Substitutions in a minibinder against a JAB domain-containing protein

The target was a JAB domain-containing protein from Bacteroidota.

Target sequence: MILKNRHNNLEIVFEESLLKEIETIAVQHYPNEFGGFLLGKYSEDFKSVVIESIILPYKYKASPVLFQRSTKDLEKLFIKEYQENSRYYIGEWHSHPNGSTMYSGTDLNAMIETAESDEVQIKNPLLLIISISKKKMQNFTFYYYSEKKLFAYE

Starting binder sequence: MSEEIKKAEEALKKLEELVKKDKEAMRVLNAYKELYEKLDEKRKKKYAKSILKILKRFEEKGNFALFVQPMDSPTREAIQDLEEQKKEEKRR

In silico complex, binder last:
Amino acid sequence: MILKNRHNNLEIVFEESLLKEIETIAVQHYPNEFGGFLLGKYSEDFKSVVIESIILPYKYKASPVLFQRSTKDLEKLFIKEYQENSRYYIGEWHSHPNGSTMYSGTDLNAMIETAESDEVQIKNPLLLIISISKKKMQNFTFYYYSEKKLFAYE
Amino acid sequence: MSEEIKKAEEALKKLEELVKKDKEAMRVLNAYKELYEKLDEKRKKKYAKSILKILKRFEEKGNFALFVQPMDSPTREAIQDLEEQKKEEKRR
């Protein structure tokens, strides 16, 4: 699948199997929100990013309307993925049980904190929000973070 | 050549030496260097601070995964800047 965003020139590329994996994990946590991180690799011309895998957090807080994850102790996992599979952090994902794929103010604030972190210097992280029911994913939206704003991929 | 650009070019050489055995880091660094070398002085100064910050962080931590991630935004911005620079040169 290839997604485009009229507010930037970075295309997102991923296999449908990635969404299936995310669906399976997120449904297991229903009715709570759940999520993790997106790993991938930029194309040779830097016009696209290929999302190849996910990492799940060791520590998190979750409810039907909240997902907060800790980045603590994740550096080892990111280094392992880089060394073994040549892929790196590009963003994060989480579910909205019985909701839309629209981001909340809390979701935006979490992305601001990530982009302003001195430890992980990524200026434009991606955000994937999935809408789920008890048994399946209903919809998904990728967002591009830039300068305290989130812009939806189409 | 400005002091900022000299420091940035020295930092790029140091980064290359530090990551020369890492194929992915070298791929990203080479892509950035190719674009950077084509930029005029005004645009080269724009990136000097971030290049120095990336070098300092790599020297402190030795973490290639963090290196590749920070180069994303400067590389994509350099592509747009080079396109704008070419348009300016054609107007004369």
């Amino acid at each position: 699948m290839i997604l485009k965003n009229r507010h930037n020139n970075l295309e997102i590329v991923f296999e449908e199997s990635l969404l299936k994996e995310i669906e399976t994990i997120a449904v297991q946590h229903y009715p709570n929100e759940f999520g993790g991180f997106l790993l991938g690799k930029y194309s040779e011309d830097f016009k696209s990013v290929v999302i190849e895998s996910i990492i799940l957090p060791y520590k998190y807080k979750a409810s039907p309307v909240l997902f907060q994850r800790s980045t603590k102790d994740l550096e080892k996992l990111f280094i392992k993925e880089y060394q073994e599979n040549s892929r790196y952090y590009i963003g994060e994902w989480h579910s909205h049980p019985n909701g839309s794929t629209m981001y909340s103010g809390t979701d935006l604030n979490a992305m601001i904190e990530t982009a302003e972190s001195d430890e992980v210097q990524i200026k434009n992280p991606l955000l994937l929000i999935i809408s789920i029911s008890k048994k399946k994913m209903q919809n998904f939206t990728f967002y591009y973070y830039s300068e305290k704003k989130l812009f939806a991929y189409e | 050549m400005s002091e900022e650009i000299k420091k940035a070019e020295e930092a790029l050489k140091k980064l290359e030496e530090l990551v020369k055995k890492d194929k992915e880091a070298m791929r990203v660094l080479n892509a950035y260097k190719e674009l950077y070398e084509k930029l005029d002085e005004k645009r080269k100064k724009k990136y000097a601070k971030s290049i120095l910050k990336i070098l300092k962080r790599f020297e402190e931590k030795g973490n290639f995964a963090l290196f590749v991630q920070p180069m994303d935004s400067p590389t994509r911005e350099a592509i747009q800047d080079l396109e704008e620079q070419k348009k300016e040169e054609k107007r004369r």

All structures and binding outcomes described here were predicted by computation, and none was measured in an experiment.

The first candidate combined R27M and R76M, and predicted binding was weaker. In the starting binder, Arg27 had hydrogen-bonded to the target backbone at Tyr42 and Ser43, while Arg76 had rested against target Leu10 and hydrogen-bonded to Tyr144. Methionine cannot donate such bonds, a plausible cause, although the candidate could not be placed reliably on the target. The starting design remained the parent, the design on which further substitutions were made.

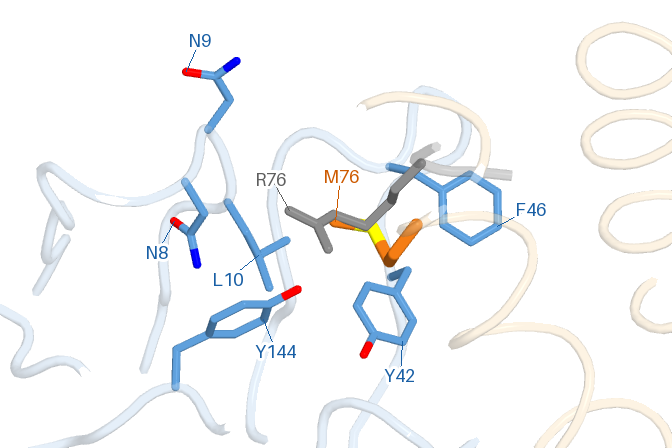
R76M near target Leu10, Tyr42, Phe46 and Tyr144, with the old side chain gray, the new one orange and target residues blue. These views use one predicted model apiece and draw its polar contacts as dashes; a bond that most other predictions lack is treated as absent in the text.

With F64L and P70T, both in the binder's fourth helix, the modelled interaction became stronger. Leu64 kept the phenylalanine's contact with target Tyr82, and Thr70 hydrogen-bonded to target Gln121, which proline had only leaned against. Elsewhere, binder Arg57 gained a salt bridge to target Asp118, binder Lys61 bonded to that residue's backbone, and binder Leu66 met target Val120. A better fit to this target loop may have helped, but neither substitution was tested alone. Both were carried forward.

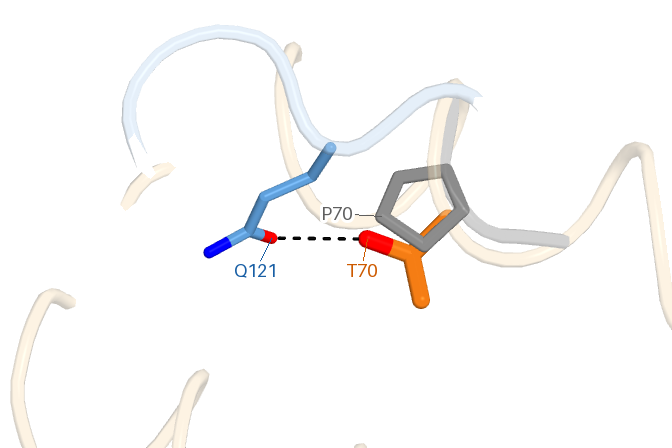
P70T beside target Gln121.

L64I weakened predicted binding and was dropped. Isoleucine still touched target Tyr82, but the binder's links to target Asp118 disappeared, despite new contacts with target Glu75 and Ile122. Isoleucine branches closer to the backbone than leucine and may have shifted how the helix sat.

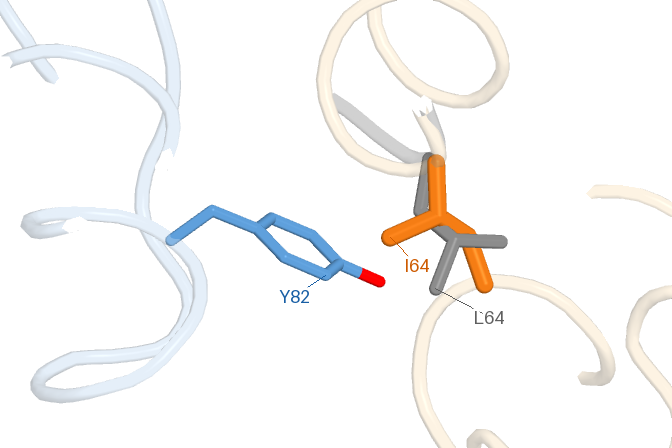
L64I beside target Tyr82.

The next candidate carried S73Y, and its modelled interaction was weaker than the parent's. Either side chain lay against target Lys123, so the large ring found no new partner, and the bonds to target Asp118 were again lost. The extra bulk perhaps nudged the binder out of position. Serine stayed.

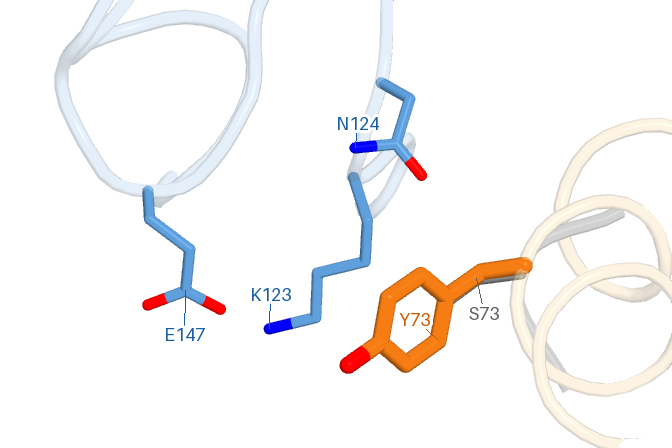
S73Y with target Lys123, Asn124 and Glu147.

Pairing R27D with D72E gave weaker predicted binding, leaving the parent in place. In the binder's second helix, Asp27 gave up arginine's bonds to the target backbone and brought a negative charge close to target Glu44. Binder Glu72 kept the contact with target Tyr42, reached Phe46 and hydrogen-bonded to Tyr144. Repulsion and lost bonds at position 27 may have outweighed those gains, though the pair could not establish that.

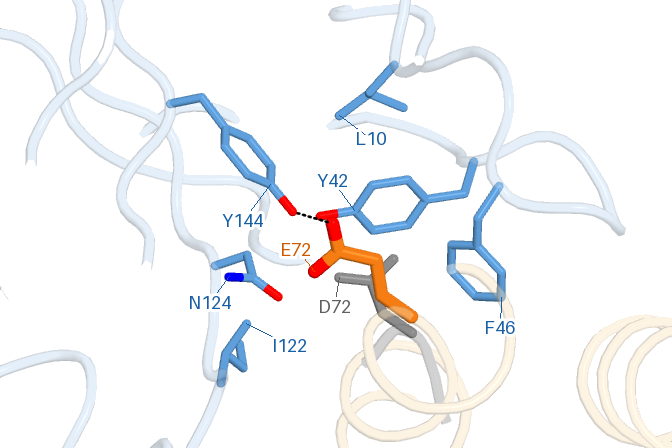
D72E among target residues including Tyr42, Phe46 and Tyr144.

Q69F made the modelled interaction much weaker and was discarded. Gln69, in the binder's fourth helix, had nestled against target Tyr88 and Tyr89 while hydrogen-bonding to the backbone of Tyr89 and Val120. Phenylalanine kept the packing and added target Ile122, but its ring could not make those bonds, and the links to target Asp118 also went. Nonpolar contact appeared a poor replacement for pairing with exposed backbone.

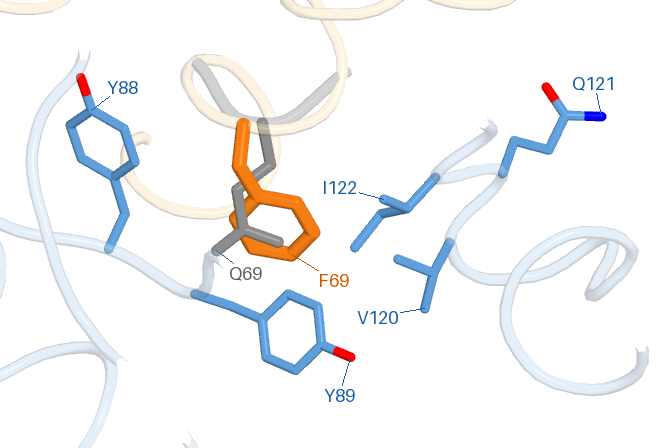
Q69F with target Tyr88, Tyr89, Val120, Gln121 and Ile122.

For D22H with T70D, predicted binding was far weaker, and neither was kept. The parent's Asp22, in a loop, had hydrogen-bonded to target Tyr82, and its Thr70 to target Gln121. No trustworthy arrangement of the new complex emerged, so the fate of those bonds and each substitution's share of the loss remained unknown.

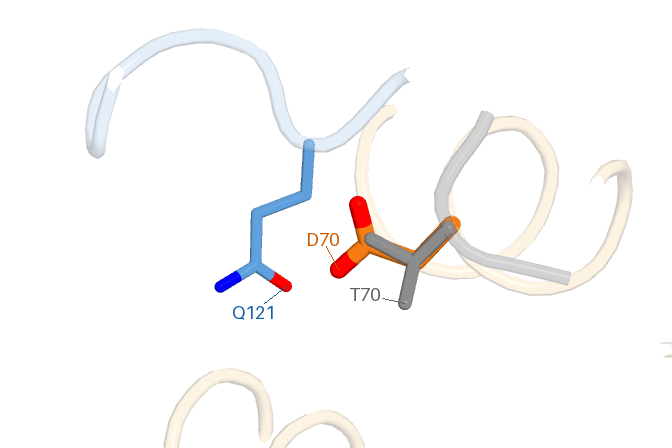
T70D beside target Gln121.

Y32F strengthened the modelled interaction, and this candidate became the parent. The substitution removed a hydroxyl group from the binder's second helix, at a position where neither residue consistently touched the target. Binder Lys61 lost its bond to the target Asp118 backbone. The contacts did not explain the improvement.

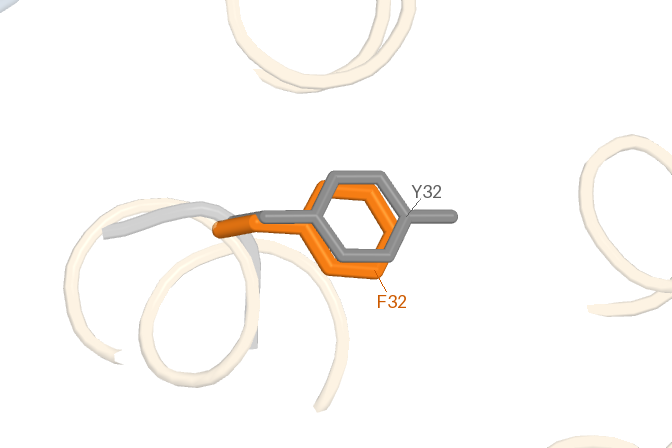
Y32F, with no target residue near enough to be drawn.

When D72T and T75V were introduced in the fourth helix, predicted binding grew stronger. Thr72 stayed against target Tyr42 without the aspartate's hydrogen bond, and Val75 took over threonine's contact with target Phe46. Binder Arg27 also reached Phe46, and binder Arg57 and Asn63 gained hydrogen bonds to target Gln121 and Glu75, respectively, although binder Leu66 lost its contacts with target Val120 and Gln121. Less polar side chains probably suited this aromatic patch, but the credit belonged to the pair. This candidate was the new parent.

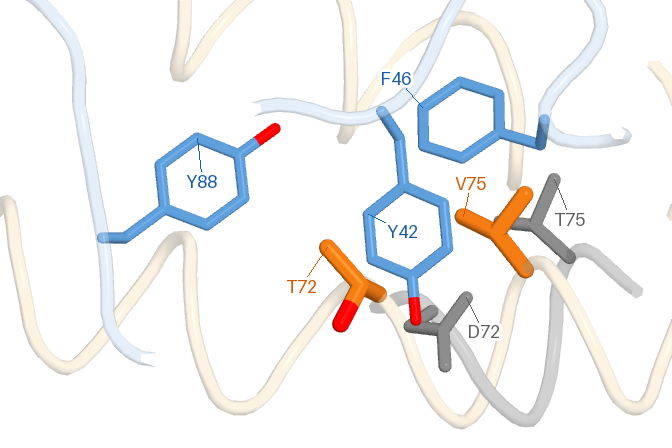
D72T and T75V with target Tyr42, Phe46 and Tyr88.

V28W left predicted binding about the same. Valine, in the second helix, had touched target Phe46; tryptophan also reached Tyr42 and hydrogen-bonded to Tyr88. Meanwhile, the hydrogen bonds from binder Arg57 and Asn63 vanished, so local gains may have been offset by losses elsewhere. The parent kept valine.

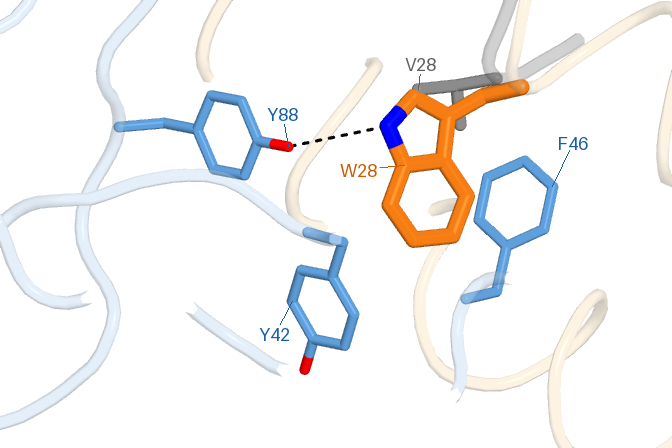
V28W with target Tyr42, Phe46 and Tyr88.

A candidate bearing F32Y and E77S showed an essentially unchanged modelled interaction and was not adopted. The restored Tyr32 made no lasting target contact, while Ser77 only grazed target Lys123, with which glutamate had formed a salt bridge. That bridge therefore seemed dispensable here. Why reversing the earlier substitution at position 32 carried no net cost was unclear from the contacts.

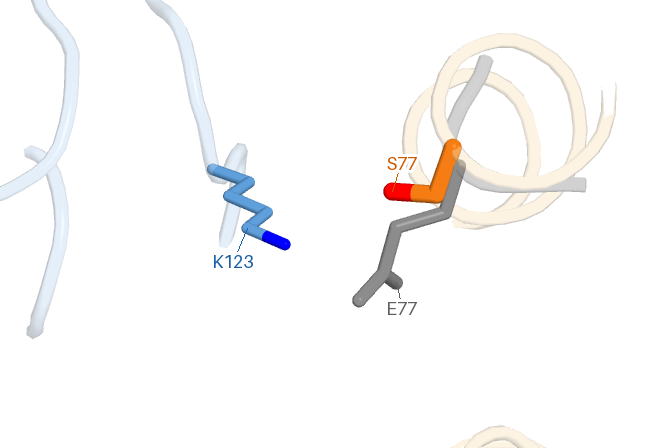
E77S beside target Lys123.

Predicted binding was much weaker with R27I and Q69D, so the parent stood. Its Arg27 had bonded to the target backbone, formed a salt bridge with target Glu44 and touched Phe46, whereas isoleucine merely brushed Glu44. Binder Asp69 bonded to the backbone of target Tyr89 instead of Val120, and binder Glu24 lost its hold on target Tyr88. Losing the arginine, placing a charge among aromatic and nonpolar neighbours, or both could have been responsible.

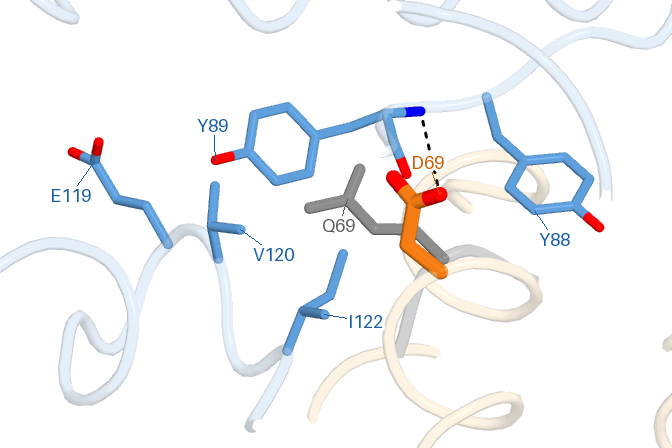
Q69D with target Tyr88, Tyr89, Glu119, Val120 and Ile122.

Together, V28L and A65L made little difference to the modelled interaction. Leu28 touched target Phe46 as valine had. In the fourth helix, Leu65 extended alanine's contact with target Tyr82 to Phe78, Ile79 and Tyr88, but hydrogen bonds from the binder's Ala25 backbone to target Tyr82 and from binder Asn63 to target Glu75 were lost. The wider packing apparently came at a price, and the parent was retained.

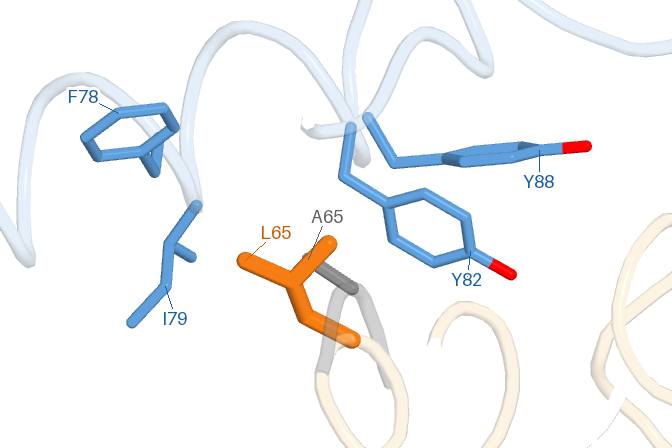
A65L with target Phe78, Ile79, Tyr82 and Tyr88.

Combining Q69F with R76L weakened predicted binding. Phe69 gained contact with target Tyr88 but lacked glutamine's bond to the target Val120 backbone. Leu76 still lay against target Leu10 and Tyr42, yet lost arginine's packing and backbone hydrogen bond at Phe46. Both substitutions removed partners for the target backbone, a likely reason for the decline, and neither was carried forward.

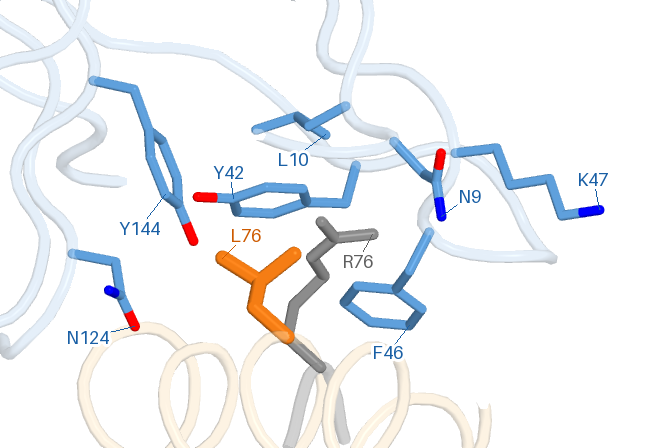
R76L among target residues including Leu10, Tyr42, Phe46 and Tyr144.

With R27F and V75R, the modelled interaction became far weaker, and the candidate was set aside. Phe27 rested against target Glu44 without arginine's salt bridge or backbone bonds. Arg75 still touched target Phe46 but put a charge where valine had been, and binder Glu24 lost contacts with target Lys41 and Tyr88. Either substitution could have contributed.

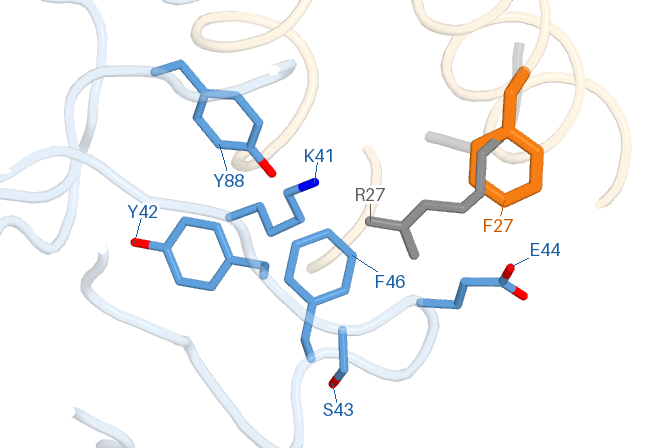
R27F among target residues including Tyr42, Ser43, Glu44 and Phe46.

The best design overall carried Y32F, F64L, P70T, D72T and T75V, and its predicted binding was much stronger than that of the starting design, with a confidently modelled interface.

Final binder sequence: MSEEIKKAEEALKKLEELVKKDKEAMRVLNAFKELYEKLDEKRKKKYAKSILKILKRFEEKGNLALFVQTMTSPVREAIQDLEEQKKEEKRR

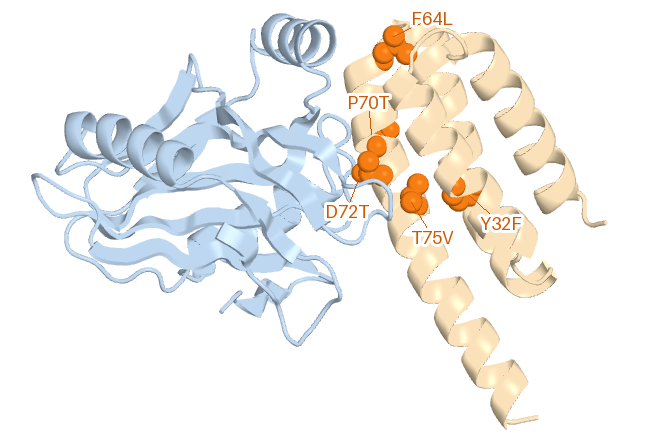
The whole final complex, with the target pale blue, the binder pale orange and side chains that differ from the start as orange spheres.

Against this target, the predictions favored side chains that hydrogen-bonded to exposed backbone: binder Arg27 at target Tyr42 and Ser43, with its charge beside Glu44; binder Gln69 at target Val120; and binder Arg76 at target Phe46. Every candidate that replaced any of these had weaker predicted binding, although only position 69 was tested alone.

Around those bonds, the predictions favored modest, uncharged side chains: binder Thr72 and Val75 together against target Tyr42 and Phe46, and binder Leu64 and Thr70 together against target Tyr82 and Gln121. Binder Asp22, Glu24 and Val68 also held the patch formed by target Tyr82 and Tyr88, while Phe32 helped in one setting without steady contact. Larger residues at binder positions 28 and 65 added contacts without net benefit. The predictions argued against isoleucine at 64, tyrosine at 73 and especially phenylalanine at 69, and, on the less certain evidence of paired substitutions, against aspartate at 27, 69 or 70, histidine at 22 and arginine at 75.